A minibinder against a bacterial cupin type-2 domain-containing protein

The starting design was a helical minibinder of 94 residues, modelled with its first two helices lying against a bacterial cupin type-2 domain-containing protein. All structures and outcomes described here are predictions, with no measured affinities behind them.

Target sequence, possibly one domain of the protein: MLKKMILAGLAGTVALMTLGTAGSYADSRPDQTVYHSHKEGGSPCEGLEGCTFVQLKGDPRTGASEAMFTLKAGTPFPPHWHTSPEHVVGVSGVMLWHVKGRKTYRVGAGDYLYYPSKAVHWGKCAPGADCVYYVYDSKPYDFHPAERK

Starting design: SEEREKEQREGVELIRKLIKKFKRKLKKAIKANDDDKVWYAMFRFAQFRRHIKPVAAEEMSPKHQEEVLRLLEEGKKEMKKLLREYKRRLRAAQ

This is the structural model for those sequences.
């Protein structure tokens, strides 16, 4: 039993949580008003310096969730995919967001980007200004490394 | 009981071995000069630590939980040190 629980932590495809989850997750209480100030601090993203996030609504471990991400100017993220499709809305700064097989999209304030389940993507926050963006995942969050080519 | 104590000691040793494996993966990625794999190694170890903390809290005695938390923290510090050395080396080579 214990060995199996420990080894489950190695599964790259297991829908285990999620960048910087400690303390930031609200419980999955019944439908109610949720508010987050832009002034509240974020939690660090796991394994990525220059990245913080605020969990907005939902629990990424078990279902649909929304998060607000901040990346320092110039911060890259490597190629990966998720089981969940992702809906992205730019808030500030300009993300240079590449979707494999498509192109690199500029995602700034008011821009929208959607990619389906298993779409490989990578990119960076363009130099010059920090990036803030909203992400909605309709399914539990996971992370799967991928190749650029 | 004696069986439970043995099981928990074996669990701690398994965690210790897995932390060494994460460090080896990071070192391999660093040797290959592969930024993506360096990032993946750091990320996967962070996921592992986040998974193990509640397992230790829920399934192990306070004594073994404390040792597991110490192992995870030391592993985190060691991998961050390797990452800083890698980044310094890359800047010096430019």
């Amino acid at each position: 039993m214990l060995k199996k629980m420990i080894l489950a932590g190695l599964a790259g495809t297991v829908a285990l949580m999620t960048l910087g989850t400690a303390g930031s997750y609200a419980d999955s209480r019944p439908d109610q008003t949720v508010y987050h100030s832009h002034k509240e601090g974020g939690s660090p993203c796991e394994g990525l310096e220059g990245c913080t996030f605020v969990q907005l609504k939902g629990d990424p471990r078990t279902g649909a969730s929304e998060a607000m991400f901040t990346l320092k100017a110039g911060t890259p993220f490597p190629p990966h995919w998720h089981t969940s499709p992702e809906h992205v809305v730019g808030v500030s700064g300009v993300m240079l967001w590449h979707v494999k097989g498509r192109k690199t999209y500029r995602v700034g304030a008011g821009d929208y980007l959607y990619y389906p389940s298993k779409a490989v993507h990578w990119g960076k926050c363009a130099p010059g200004a920090d990036c803030v963006y909203y992400v909605y995942d309709s399914k539990p969050y996971d992370f799967h490394p991928a190749e650029r080519k | 009981s004696e069986e439970r104590e043995k099981e928990q000691r074996e669990g701690v040793e398994l965690i210790r071995k897995l932390i060494k494996k994460f460090k080896r993966k990071l070192k391999k990625a660093i040797k290959a000069n592969d930024d993506d794999k360096v990032w993946y190694a750091m990320f996967r170890f962070a996921q592992f630590r986040r998974h193990i903390k509640p397992v230790a809290a829920e399934e192990m005695s306070p004594k073994h939980q404390e040792e597991v938390l110490r192992l995870l923290e030391e592993g985190k510090k060691e991998m961050k040190k390797l990452l800083r050395e890698y980044k310094r080396r890359l800047r010096a080579a430019q």

The binder covered two areas. Its L14, I15, L18, F48 and I52 gathered around I6, L7 and L10 in the target's hydrophobic N-terminal segment. Its second helix also reached a group of target loops, setting W39, Y40, F43 and R44 against a surface formed by the target's E46, L48, P78, F143 and P145. This design served as the running best until a candidate beat it.

Candidate 1 carried D36E, and computed binding went down sharply. The binder's D36 had rested against target P78 and P79 and formed a salt bridge with R148. With glutamate, the binder could not be placed reliably. Since the charge was unchanged, the extra methylene may have been hard to accommodate.

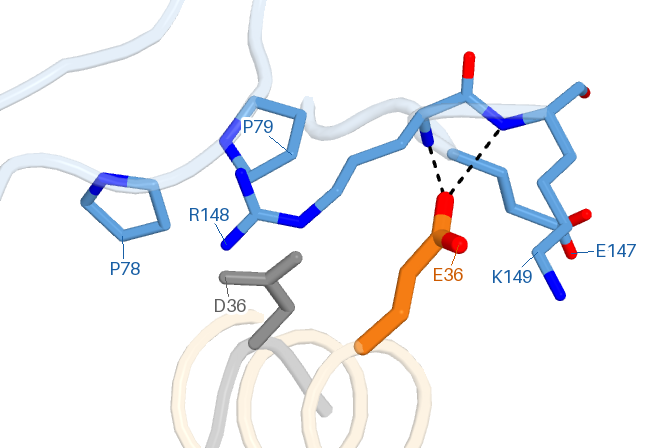
Binder mutation D36E near target P78, P79 and R148, with the old side chain in gray, the new one in orange and target residues in blue. Each close-up shows one of several predicted models, with close polar atoms joined by dashes; the discussion ignores those that don't recur across predictions.

Candidate 2 combined L14D, Y40L and F48M, with a strongly negative predicted effect. L14 had touched target K3, I6 and L7, Y40 had lain against target P78, F143 and P145, and F48 had met target L10. No dependable complex emerged. A charge in a hydrophobic patch and the loss of aromatic rings are both plausible causes.

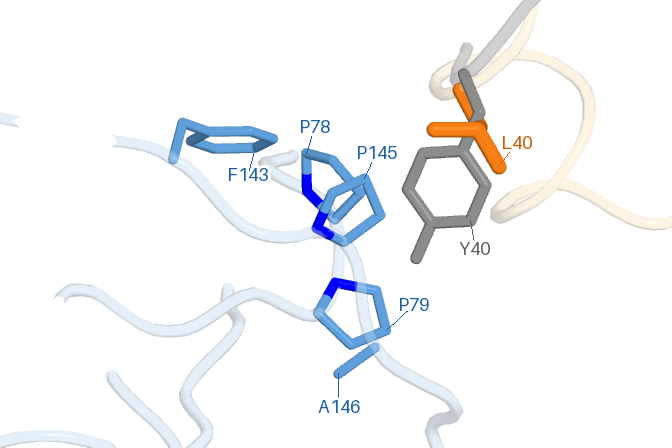
Binder mutation Y40L beside target P78, F143 and P145.

With F43N, candidate 3, the modelled interaction got weaker. The phenylalanine had contacted target E46 and F143, and the mutant's position on the target was uncertain. A small polar amide is probably a poor substitute for a ring next to the target's F143.

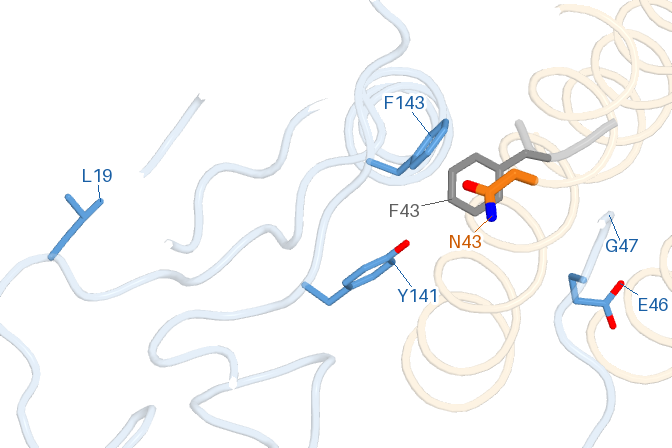
Binder mutation F43N with target E46, G47 and F143.

Candidate 4, F22H, left computed binding about level. F22 had leaned on target L10, whereas histidine only grazed it, suggesting that this contact mattered little. The starting design remained the running best.

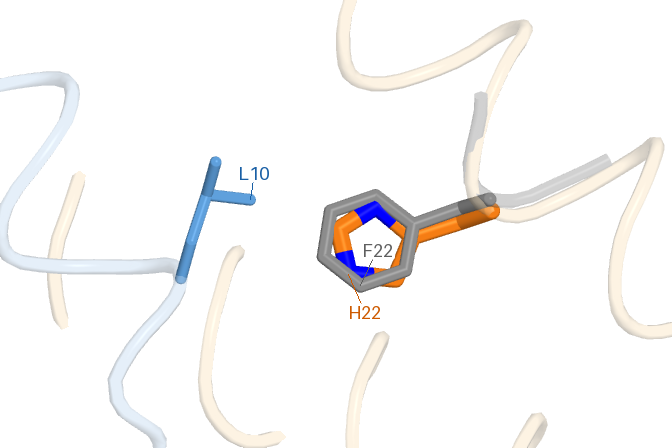
Binder mutation F22H next to target L10.

Candidate 5 made E7F, H51S and E59L, and the predicted effect was negative. E7 had touched target L2, E59 had touched target M5, and H51 had hydrogen-bonded to the target backbone at M5 and G9. None of the replacements held a lasting contact. Serine may have been too short to reach, though its share of the loss was not isolated.

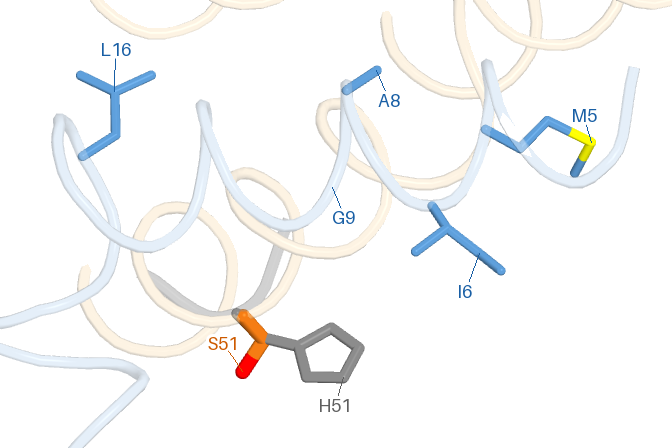
Binder mutation H51S near target M5, A8 and G9.

Candidate 6 brought A46G, R50L and E58K, and computed binding went up. L50 still lay against target E46 but gave up arginine's salt bridge to it and its contact with target M17. G46 only brushed the target, and position 58 made no stable contact before or after. Nearby, binder W39 gained a hydrogen bond to the backbone of target P76 and a contact with F77, while binder F43 shifted from target E46 to L48. The helix may have settled more favorably against the loops. All three mutations were carried forward.

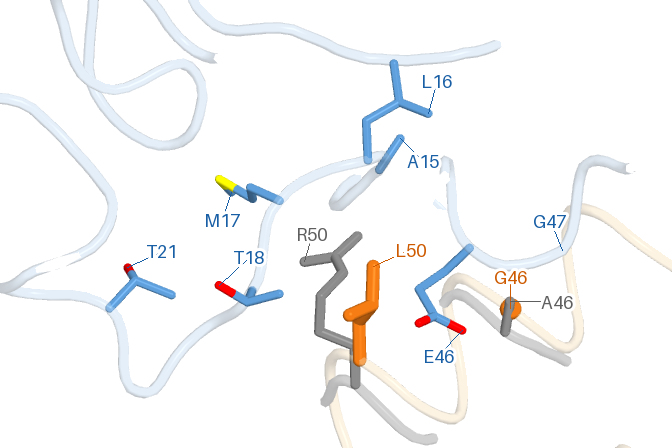
Binder mutations R50L and A46G with target M17, E46 and G47.

Candidate 7 added R44Y to this new running best, and the modelled interaction weakened. R44 had hydrogen-bonded to the target backbone at G12 and F143. Tyrosine instead reached target P78, F143, P145 and the backbone of P79, a site already used by binder Y40, and binder W39 lost its new hydrogen bond. The two tyrosines may have competed for one surface.

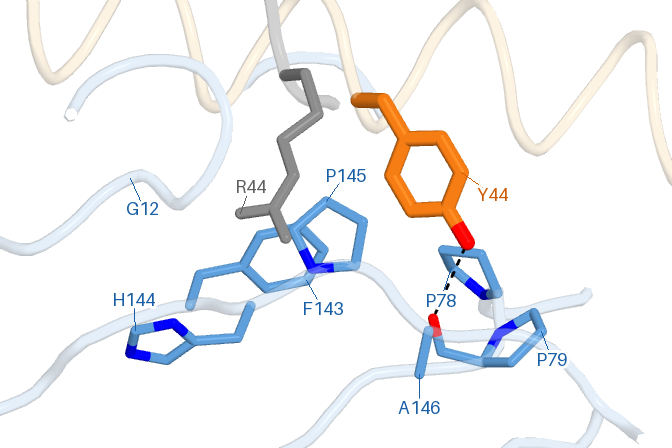
Binder mutation R44Y among target P78, P79, F143 and P145.

For candidate 8, with G11M, R44V and E59V, computed binding fell. M11 made fuller contact with target L2 and I6, and V59 met target L2 in place of M5. V44 lacked arginine's hydrogen bonds and scarcely reached target L16, while binder Q47 lost its bonds to the target backbone at G12 and V14. These polar losses may have outweighed the added packing.

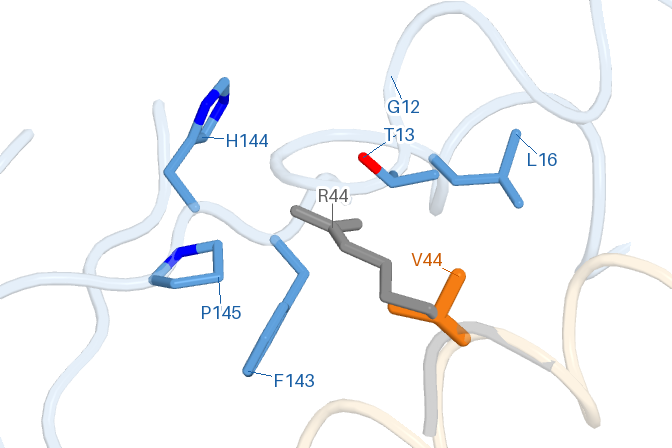
Binder mutation R44V near target G12, L16 and F143.

Candidate 9 joined E7P, L18K and F43V, and the modelled interaction became much weaker. No trustworthy binding arrangement remained. E7 had hydrogen-bonded to the backbone of target L2, L18 had covered target L10, and F43 had contacted target L16, L48 and F143. Proline in a helix, a charge beside leucine and a shortened hydrophobic side chain could each have contributed.

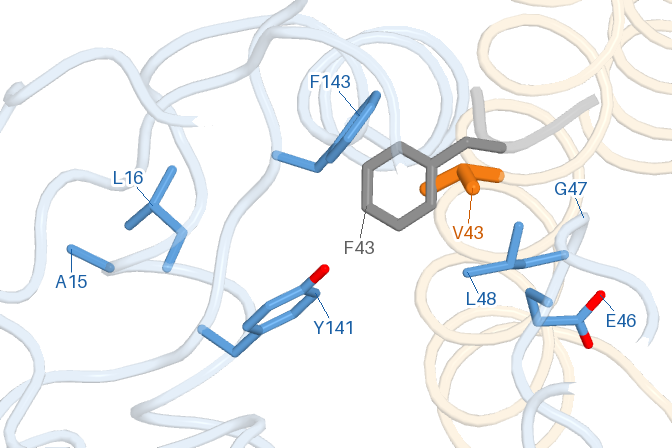
Binder mutation F43V with target L16, L48 and F143.

Candidate 10 was Y40T alone, and its predicted effect was strongly negative. Tyrosine had spanned target P78, F143 and P145 and hydrogen-bonded to the backbone of P79 and A146. Threonine kept only the P145 contact. Prolines pack well against aromatic rings, and leaving this site without one probably explains the drop.

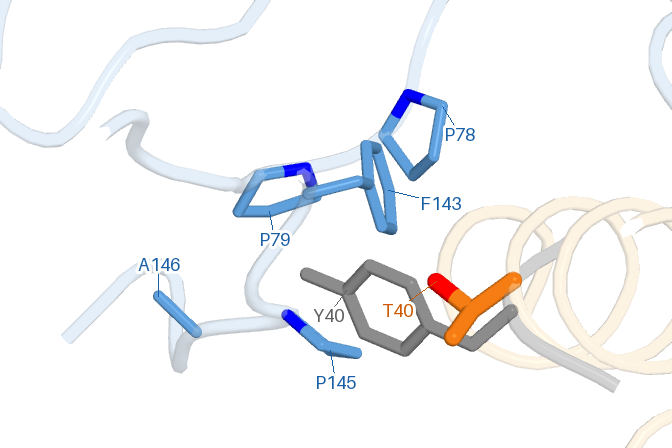
Binder mutation Y40T beside target P78, P79, P145 and A146.

Candidate 11 combined W39I, Y40T and R44Y, and the modelled interaction got stronger. Y44 took over the former contacts of Y40, lying against target P78, F143 and P145 and bonding to the backbone of P79 and A146. T40 touched target P78, and I39 touched target P76 in place of tryptophan's broader contacts. Binder F43 gained a backbone-to-backbone hydrogen bond with target G47, and binder Q47 gained a hydrogen bond to target Y141.

Y40T and R44Y had each lowered computed binding alone. A likely reading is that the site takes a single tyrosine, which can come from either of two neighboring helical turns, although the part played by W39I was not separated. This candidate became the running best.

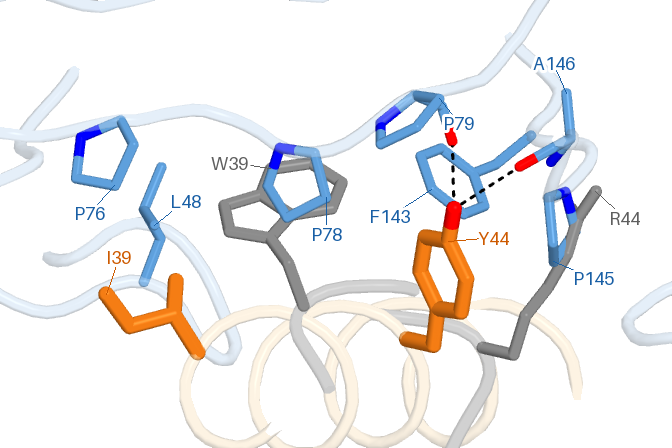
Binder mutations R44Y and W39I with target P76, P78, F143 and P145.

In candidate 12, Q47M sent computed binding far down. Methionine preserved the contact with target F143 but lost the hydrogen bond to target Y141. As the two side chains are similar in size, the amide appears to have been the important feature.

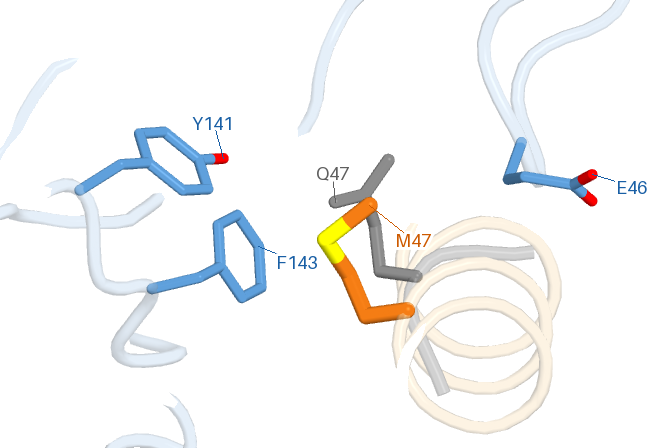
Binder mutation Q47M next to target Y141 and F143.

Candidate 13, F43M, had a negative predicted effect. Methionine touched the same target residues, G47, L48, P78 and F143, but the backbone bond to G47 disappeared, as did the bonds from binder Y44 to target P79 and A146. The rigid ring may have helped position its neighbors.

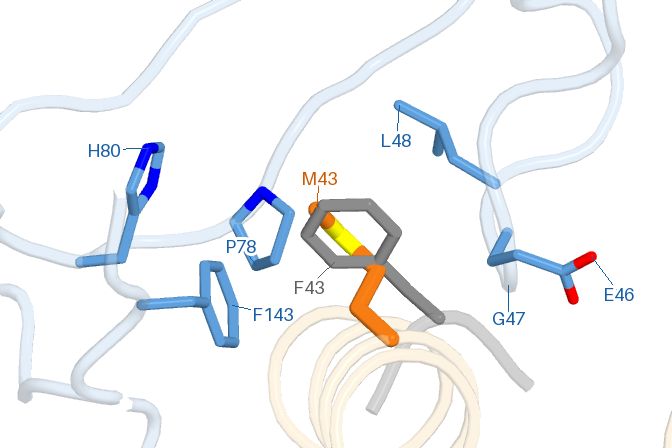
Binder mutation F43M among target G47, L48, P78 and F143.

Candidate 14 introduced I39Y, Q47W and P54K, and computed binding dropped steeply. Y39 added a contact with target P78. W47 lay against target V14, Y141 and F143 without glutamine's hydrogen bond, and K54 put a positive charge near target R61, where proline had made no regular contact. Binder Y44 also lost its hold on target P78 and P79. Lost hydrogen bonds and charge repulsion may both have mattered.

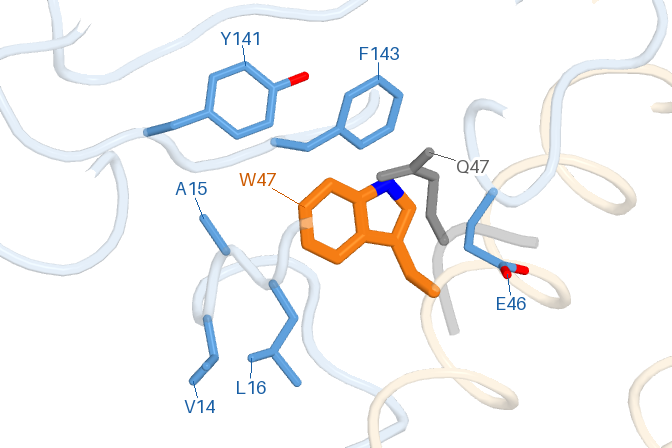
Binder mutation Q47W near target V14, Y141 and F143.

With L50K, V55Y and E59L in candidate 15, the modelled interaction got weaker. Position 50 moved from target E46 to Y141, so lysine did not form the salt bridge its charge might suggest. Y55 kept target M5 but lost M17, and L59 added target L2. Binder E7 lost its bond to the backbone of target L2 and binder H51 left target A8, hinting at a disturbed fit along the N-terminal segment.

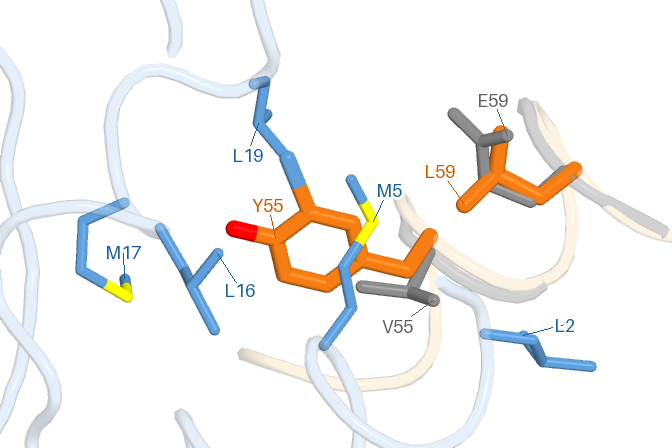
Binder mutations V55Y and E59L with target L2, M5 and M17.

Candidate 16 carried I15D, Q47Y and P54H, and the predicted effect was heavily negative. The binder had no well-defined placement. I15 had sat against target I6, an unfavorable neighbor for aspartate, and Q47 had supplied the bond to target Y141. Either loss could account for the result, and an effect of P54H cannot be excluded.

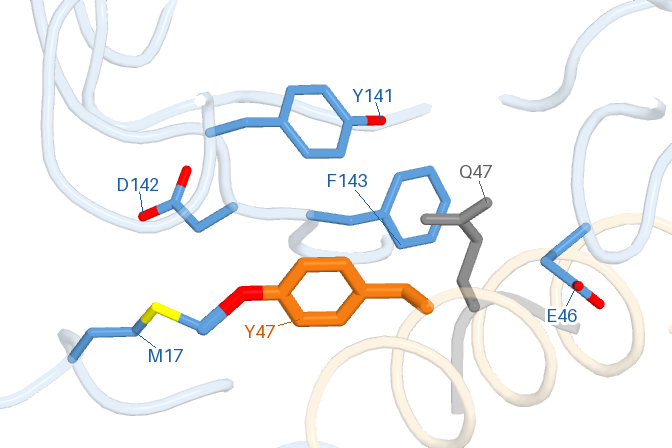
Binder mutation Q47Y beside target Y141 and F143.

Candidate 17 made E59H, and computed binding rose. Histidine lay against target M5, as glutamate had, while binder F22 lost contact with target L10 and binder H51 with target G9. A mostly neutral ring may suit methionine better than a carboxylate does, but the contacts do not explain the gain. The mutation was kept.

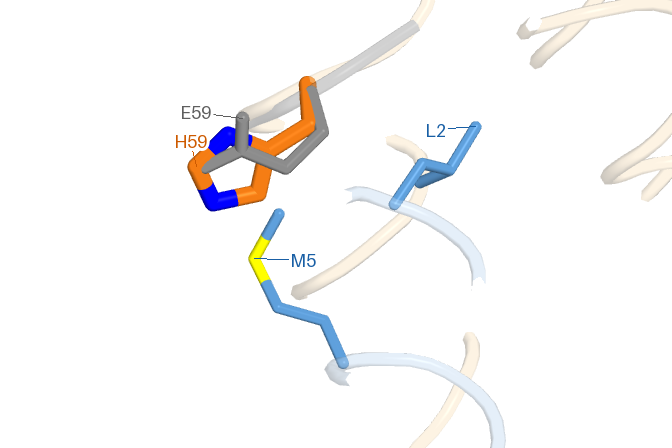
Binder mutation E59H near target L2 and M5.

Candidate 17 was the best design overall, differing from the start by W39I, Y40T, R44Y, A46G, R50L, E58K and E59H. Its modelled interaction was far stronger than that of the starting design, and its interface was predicted with confidence.

Final design: SEEREKEQREGVELIRKLIKKFKRKLKKAIKANDDDKVITAMFYFGQFRLHIKPVAAKHMSPKHQEEVLRLLEEGKKEMKKLLREYKRRLRAAQ

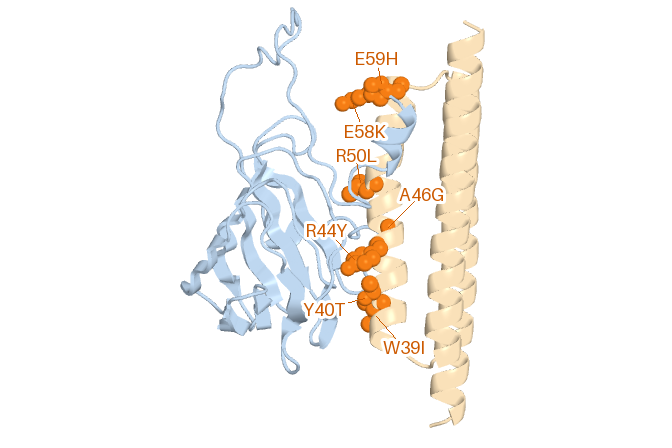
The whole final complex, with the target in pale blue, the binder in pale orange and side chains that differ from the start as orange spheres.

Against this target, the predictions favor one binder tyrosine lying on target P78, F143 and P145 and bonding to the backbone of P79 and A146, best supplied by Y44 alongside the smaller I39 and T40. They also favor phenylalanine at binder position 43, against target G47, L48 and F143, and glutamine at 47 for its hydrogen bond to target Y141. At the target's N-terminal segment, the preferred design keeps hydrophobic side chains at binder positions 14, 15, 18, 48 and 52 and histidines at 51 and 59, though of these only position 59 was tested alone. Binder G46 and L50, near target E46, are supported only as a set with K58.

The predictions argue against leaving the tyrosine site empty or crowding it with a second tyrosine, removing the ring at binder position 43, or exchanging the amide at 47 for a hydrophobic or aromatic group. Lengthening binder D36 was also disfavored, at least in the starting design, and the combined mutations suggest keeping charges out of binder positions 14, 15 and 18.